Substitutions in a nanobody modelled against a lactoylglutathione lyase family protein

The target is a lactoylglutathione lyase family protein from Pseudonocardiaceae: MSETLNSSGFFELGSDDPQRTEEFYGSLFGWNFGPGHGRPYTFITLPNGRMLGALWDTTEEPGTGLPPNYIVNVIEVADVEDTVRRATEAGGTVVISPTRVEQGTHFAYLRDPAGLLFAVATPVAEQQG

The starting nanobody, numbered sequentially like the target, is: QVKLEESGGGSVQTGGSLRLTCAASGRTDSIVAMGWFRQAPGKEREFVSGIFSGGNIIGYADSVKGRFTISRDNAKNTVDLQMNSLKPEDTAIYYCAAIVNYPPRGYRPDWAYWGQGTQVTVSS

Structure prediction before any mutation:
Amino acid sequence: MSETLNSSGFFELGSDDPQRTEEFYGSLFGWNFGPGHGRPYTFITLPNGRMLGALWDTTEEPGTGLPPNYIVNVIEVADVEDTVRRATEAGGTVVISPTRVEQGTHFAYLRDPAGLLFAVATPVAEQQG
Amino acid sequence: QVKLEESGGGSVQTGGSLRLTCAASGRTDSIVAMGWFRQAPGKEREFVSGIFSGGNIIGYADSVKGRFTISRDNAKNTVDLQMNSLKPEDTAIYYCAAIVNYPPRGYRPDWAYWGQGTQVTVSS
Repeated sequence: MSETLNSSGFFELGSDDPQRTEEFYGSLFGWNFGPGHGRPYTFITLPNGRMLGALWDTTEEPGTGLPPNYIVNVIEVADVEDTVRRATEAGGTVVISPTRVEQGTHFAYLRDPAGLLFAVATPVAEQQG
Repeated sequence: QVKLEESGGGSVQTGGSLRLTCAASGRTDSIVAMGWFRQAPGKEREFVSGIFSGGNIIGYADSVKGRFTISRDNAKNTVDLQMNSLKPEDTAIYYCAAIVNYPPRGYRPDWAYWGQGTQVTVSS
């Protein structure tokens, strides 16, 4: 089920050793990761089909300013650039500037005034055939 | 642009078996996971089972463990649900669902594509 805008979204783990991270959480909590195939961004699920979040391989983009290992809440917003502007005016800082990827997807990573890392993204619109 | 079409539904007696198939077409290279949900009259839709395109099984609902088996055939872009030892409580519309596209970094994974459903009826 999709989340509403400006609410708690989903979490993202960043890891510089994703295989080790998967083994740890898998053995401890029964989390499943996929799709596999050496992809740097994987989904985290429970055995009951509930989607928990994602795991990012931080070695894929060195030098971005993100720590090599982290957890963030990804908050869905209507307008990433406007959110970044307002966050900066309120004392936040930008870690990864607004970035657009294929299909109009848009995201950014920020720190609040206390330095707490978080992310914002637009929801993915379903494609029509 | 993913379409999902279920088949294999029908009526069986308690203790019988059915095999459901979900066939995916369109942009199937973007499929990350496929799975089955079901909805009985007056109840909320519930997860039955799912499988990642890489082959790892996501899981099974507790109520079907040991009786249902999910499998996939990447060459045919199909996912099957073998349902054994069926009970009247398994009566429901069964829906195929898919998660498509690797989300760009920072995107919620979600079951966003759905088939139209196939009826399974298990009689006493």

All structures and binding outcomes here are computed predictions, and none has been tested by experiment.

The first variant is G54->Y + Y102->S. The binder's G54, in CDR2, grazes target P35 and H37, while Y102, in CDR3, has no stable partner. This variant is predicted to bind more weakly than the starting design, which remains the current lead. Y54 rests against P35 and H37, S102 is unengaged, and binder N101 and P104 reach target R39 and W56. These added contacts do not explain the decline.

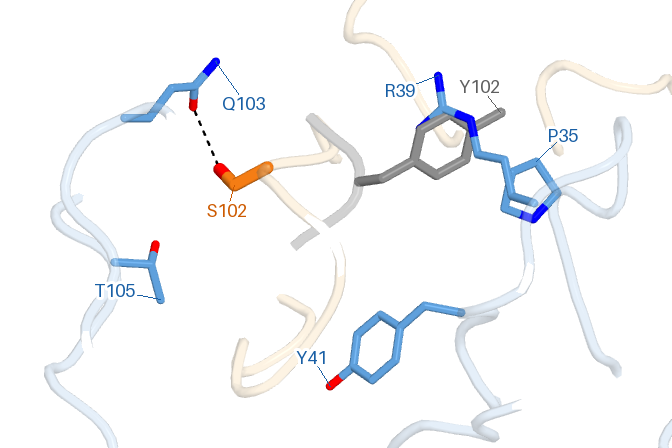
Y102->S near target P35, R39 and Y41, with the old side chain gray, the new one orange and target residues blue, as in all close-ups. These views use one predicted model apiece and draw its polar contacts as dashes; the text counts only contacts that most of the models share.

In N56->F + P103->L, CDR2 gives up an asparagine that hydrogen-bonds to the backbone of target F33, and CDR3 a proline with no lasting contact. Predicted binding is far weaker, and the complex cannot be modelled with confidence. Phenylalanine cannot make that side-chain bond and leucine frees the loop's backbone, so either could be responsible.

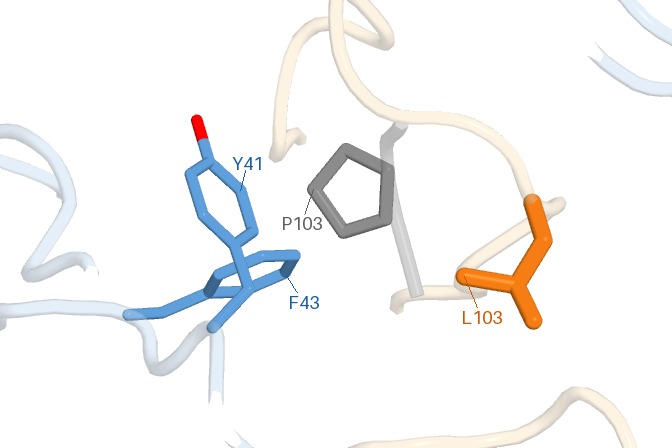
P103->L, laid onto the earlier pose, beside target Y41 and F43.

F52->A + S53->Y alters neighbours in CDR2, where F52 lies across target F33, G34 and P35, and S53 brushes P35. The pair is predicted to bind much more weakly, with no reliable placement. Alanine probably leaves the patch uncovered, and a ring one position along may be unable to stand in.

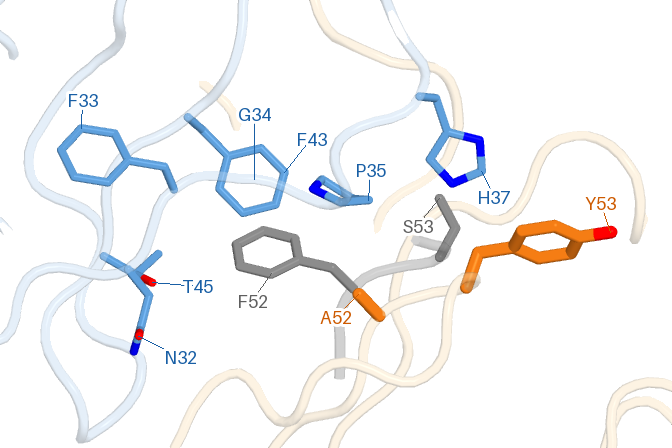
F52->A + S53->Y beside target F33, G34 and P35.

I57->V + Y102->P replaces a CDR2 isoleucine that just reaches target N32, along with the unengaged CDR3 tyrosine. Predicted binding is essentially unchanged, and the starting design is kept. V57 still skims N32, P102 meets target Q103, and binder F52 gains N32. However, binder I99 loses target F43 and Y107 loses its backbone bond to target Y41, so gains and losses may cancel.

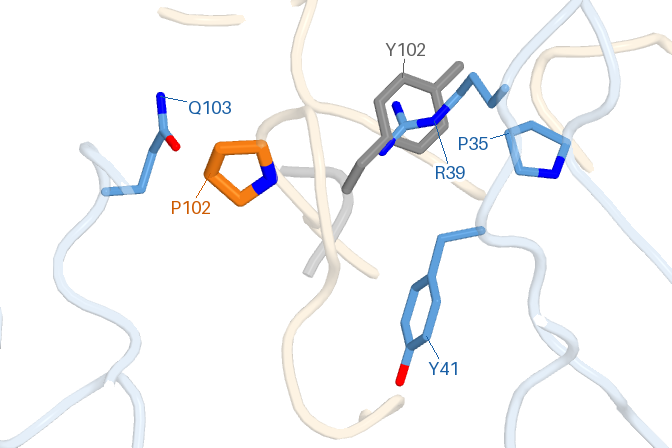
Y102->P near target R39, Y41 and Q103.

F52->D + Y107->K changes the ring covering target F33 to P35 and a CDR3 tyrosine that touches target T105 and V124 and bonds through its backbone to Y41. The variant is expected to bind far more weakly and has no dependable pose. Both substitutions put charge against largely uncharged surface, which may be especially costly for a short aspartate facing glycine and proline.

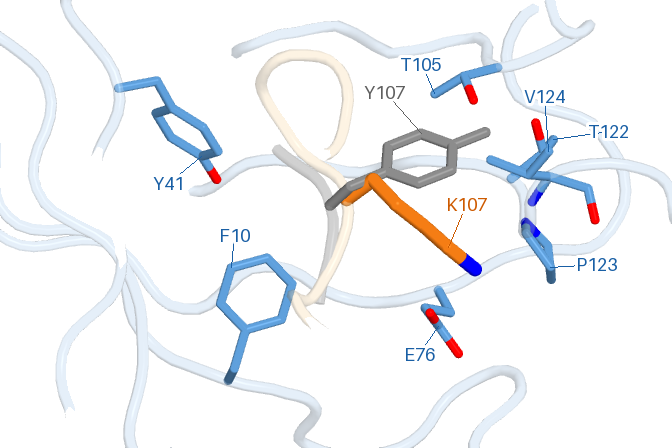
Y107->K among target Y41, T105 and V124.

F52->W + Y107->F acts on the same two rings, at target F33 to P35 and at Y41, T105 and V124. This pair is predicted to bind more tightly and becomes the current lead. The pose shifts, with W52 covering target G34, P35 and F43, and F107 keeping the Y41 bond while lying against T105, T122 and P123. Binder I58 gains a backbone bond to target T45 and Y102 engages Y41, although V32 and I99 lose contacts. The broader indole plausibly suits this nonpolar patch, but the two substitutions cannot be credited separately.

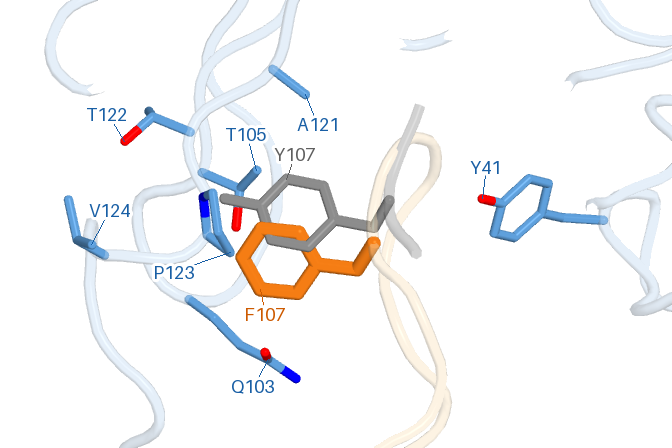
Y107->F among target Y41, T105, T122 and P123.

W52->S + P104->N replaces that indole, over target G34, P35 and F43, and a CDR3 proline resting on target V101 and T105. Modelled binding is much weaker than for the current lead, and no trustworthy pose emerges. Two nonpolar contacts are handed to small polar residues, which probably bury too little surface.

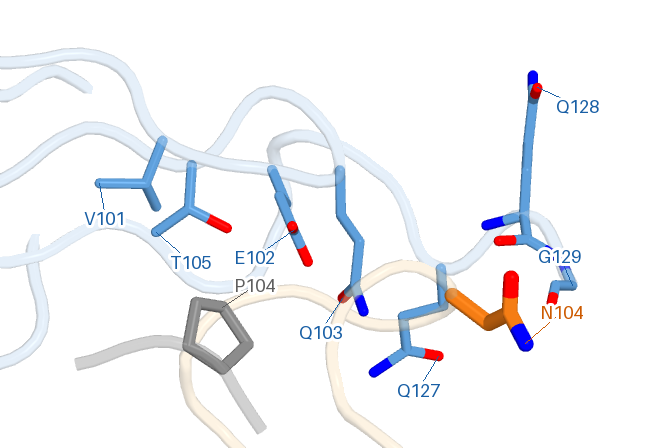
P104->N, laid onto the earlier pose, near target V101 and T105.

S53->L + P104->V changes a serine at the edge of target P35 and H37, and the same proline beside V101 and T105. Again the prediction is far weaker binding, with the nanobody's position uncertain. Valine is still nonpolar, so proline's hold on the loop shape may matter, or leucine may crowd CDR2.

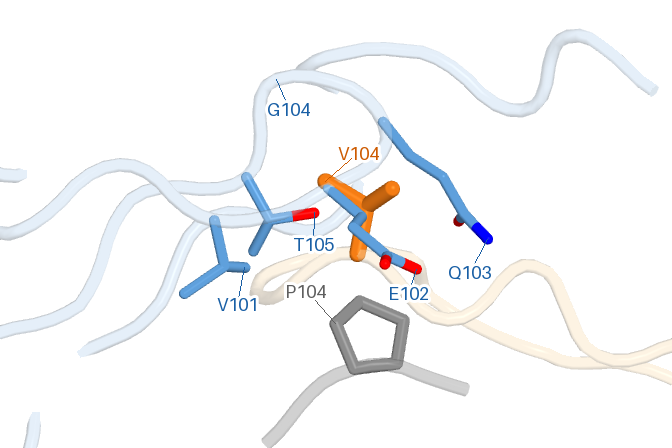
P104->V, laid onto the earlier pose, near target V101, Q103 and T105.

In the current lead, the backbone of G54 hydrogen-bonds to target H37, and N101 in CDR3 lightly touches target Q103. G54->H + N101->R is predicted to bind much more weakly and yields no credible complex. Histidine may disturb a turn that favors glycine, while arginine could bring positive charge close to target R39.

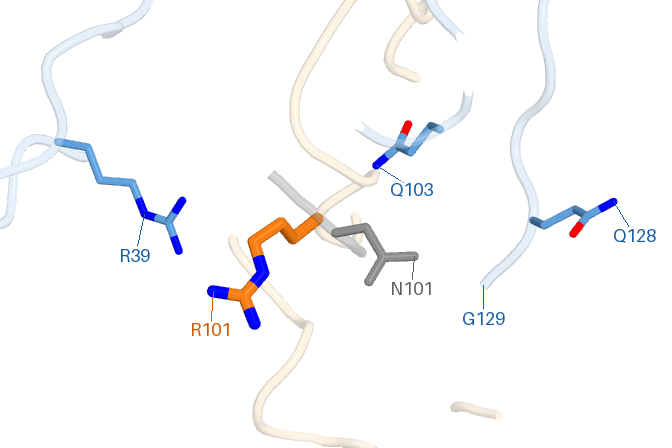
N101->R, laid onto the earlier pose, near target R39 and Q103.

N56->T + F107->W exchanges the asparagine bonded to target F33 and the binder ring lying against target T105, T122 and P123. The variant is predicted to bind more weakly. T56 has no steady partner, and W107 keeps the backbone bond to Y41 but now touches V124. Binder R105 gains the target's own F107, whereas binder Y102 leaves Y41 and P103 leaves F43. The larger ring may be displacing its loop neighbours, though the lost CDR2 bond could also count.

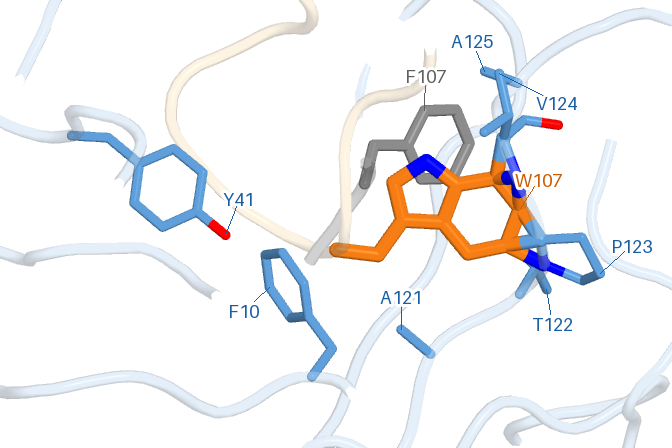
F107->W near target Y41, P123 and V124.

N56->S + Y102->N revisits that asparagine together with Y102, which in the current lead touches target P35, R39, Y41 and F43 and bonds to the Y41 backbone. Weaker binding is predicted here too. S56 only skims F33 to P35, and N102 retains just R39. The shorter side chains apparently cannot reach what their predecessors held in this pose.

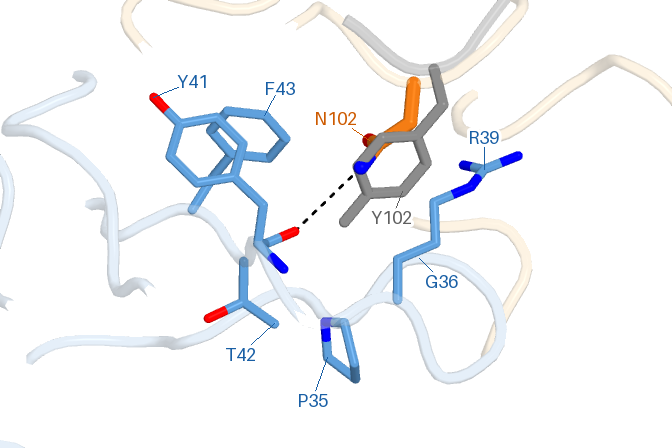
Y102->N beside target P35, R39, Y41 and F43.

G54->P + D110->F replaces the glycine bonded to target H37 and a CDR3 aspartate in marginal contact with target Q127. Computed binding falls sharply, and no pose is convincing. Proline restricts the backbone and has no amide hydrogen, which could upset the turn, although the new phenylalanine may share the blame.

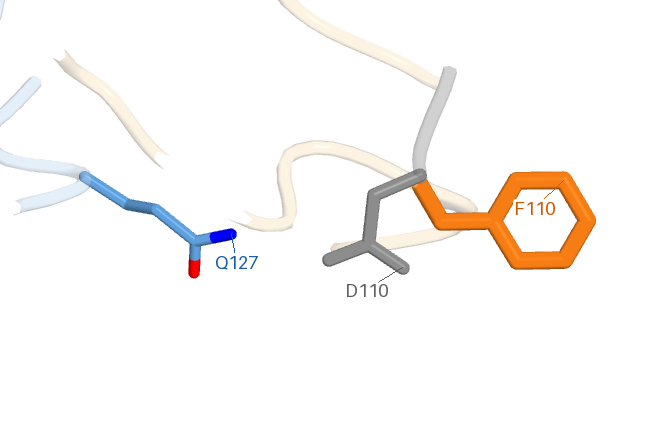
D110->F, laid onto the earlier pose, near target Q127.

I99->V + P103->G trims CDR3 at an isoleucine that now has no stable contact and a proline lying against target F43. The variant is predicted to bind more tightly and takes over as the current lead. In a shifted pose, V99 meets target F43 and M51, G103 is unengaged, W52 hydrogen-bonds to target N32, and binder K3 reaches target G129. The bonds from binder N56 to F33, I58 to T45 and Y60 to P47 disappear. A slimmer, more flexible loop may let the nanobody settle better.

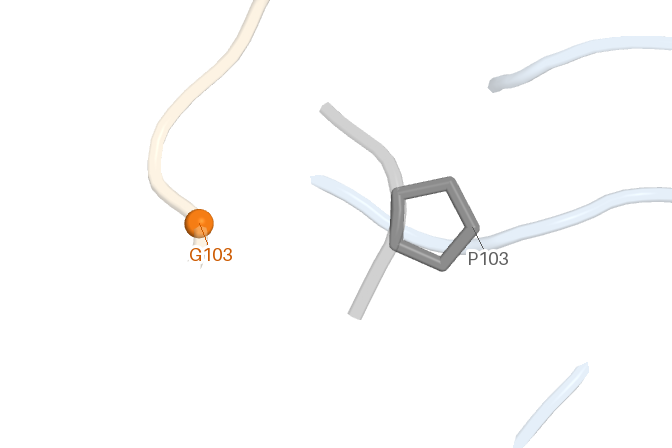
P103->G, with the old binder laid onto the new pose and no target residue close enough to be drawn.

I57->F + F107->Y changes an isoleucine whose backbone now bonds to target N32, and a ring that touches target F43 and V124 while bonding through its backbone to Y41. It is expected to bind far more weakly than the current lead, without a reliable pose. Tyrosine was accommodated at 107 in the starting design, which casts suspicion on the bulky F57, but the shifted pose may also lack room for a hydroxyl.

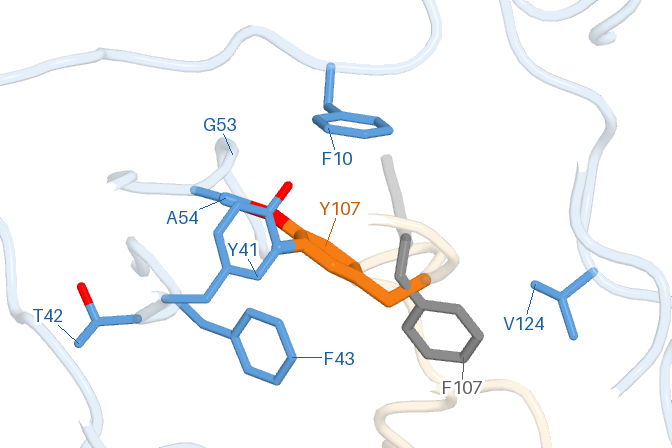
F107->Y among target Y41, F43 and V124.

F107->E + Y113->N replaces that same ring, beside target F43 and V124, and a CDR3 tyrosine touching target Q127. Predicted binding stays about level, so the current lead is retained. E107 preserves the backbone bond to Y41 and lies against F43 and T105, N113 is unengaged, and K3 loses G129. This suggests that position 107 contributes much through its backbone and can do without a ring.

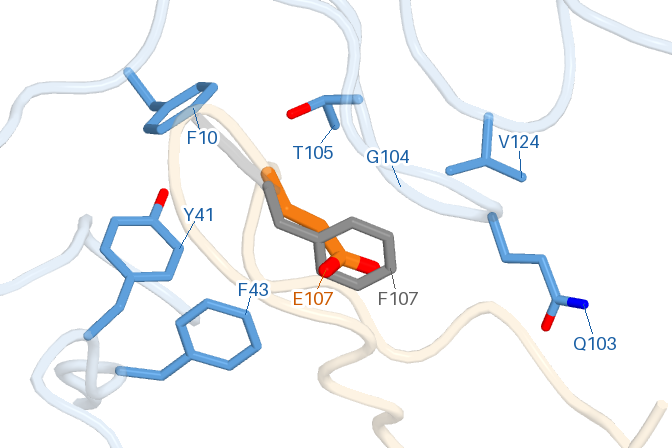
F107->E among target Y41, F43 and T105.

R105->A + P109->R alters two deeply engaged CDR3 residues. R105 forms salt bridges with target E12 and E61, hydrogen-bonds to Y70 and Y109, and lies among target Y41, W56, F107 and Y109, while P109 sits against target F10, F43, M51 and G53. The prediction is much weaker binding and no confident structure. Alanine would empty an acidic, aromatic pocket well suited to arginine, and R109 would force a long charged chain into a nonpolar site. Either could suffice.

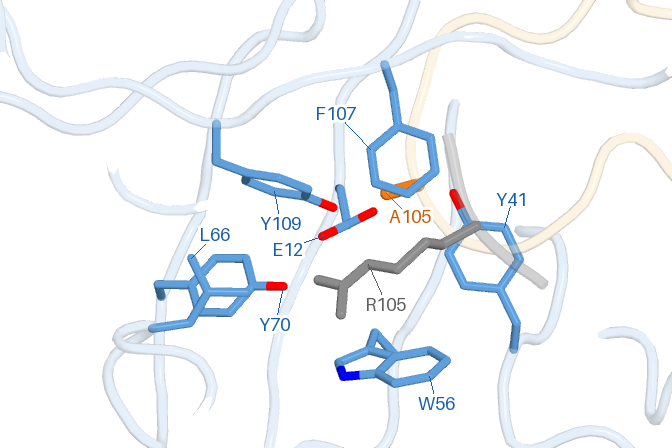
R105->A among target E12, Y41, W56, Y70 and Y109.

N56->K + R108->K changes the CDR2 asparagine, now without a steady partner, and a CDR3 arginine that touches target F10 and forms a salt bridge with E76. This variant is predicted to bind more tightly and becomes the current lead. K56 grazes target N32 and F33, and K108 keeps both F10 and the salt bridge. R105 adds a backbone bond to target T105, while K3 leaves G129 and Y102 leaves Q103. Lysine may fit slightly differently and let CDR3 settle, but these contacts do not clearly explain the gain.

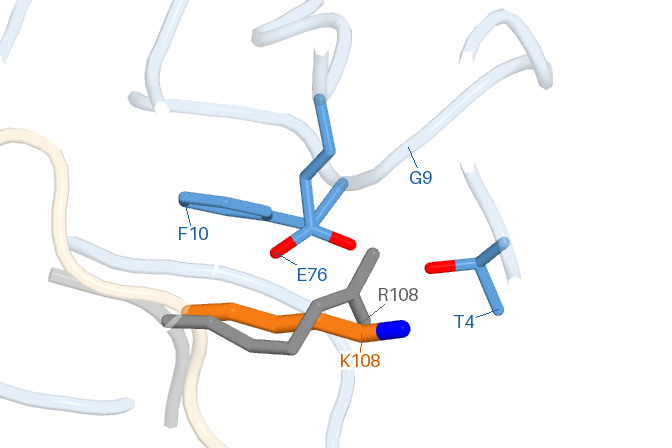
R108->K beside target F10 and E76.

This is the best design overall, carrying F52->W + N56->K + I99->V + P103->G + Y107->F + R108->K. It has a confidently modelled interface and is predicted to bind far more tightly than the start. Its sequence is: QVKLEESGGGSVQTGGSLRLTCAASGRTDSIVAMGWFRQAPGKEREFVSGIWSGGKIIGYADSVKGRFTISRDNAKNTVDLQMNSLKPEDTAIYYCAAVVNYGPRGFKPDWAYWGQGTQVTVSS

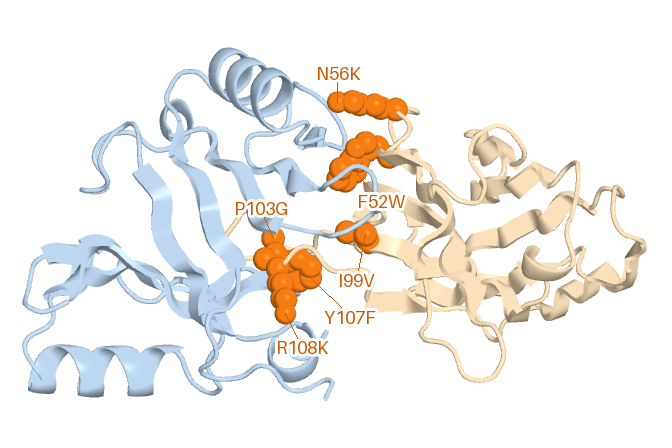
The whole final complex, with the target pale blue, the binder pale orange and side chains that differ from the start as orange spheres.

For this target, the predictions favor an interface carried by CDR3. Binder position 105 is best left as arginine, in the aromatic pocket with target E12 and E61, and 108 as a positive residue facing E76. Prolines at 104 and 109 suit the nonpolar sites at target V101 and at F10, F43 and M51. The backbone of 106 and 107 holds target Y41, with some latitude in the side chain at 107, while binder W111 and framework F47 meet the loop around target G49. Valine at 99 with glycine at 103 is favored, as is lysine at both 56 and 108. In CDR2, a large aromatic at 52 covers target F33 to P35 and F43, and the backbone of 57 and 58 holds N32.

The predictions argue against small or charged residues at binder position 52, bulk at 53 or 57, replacing G54, and disturbing P104, R105 or P109. Because every substitution came with a partner, these preferences remain inferences from pairs.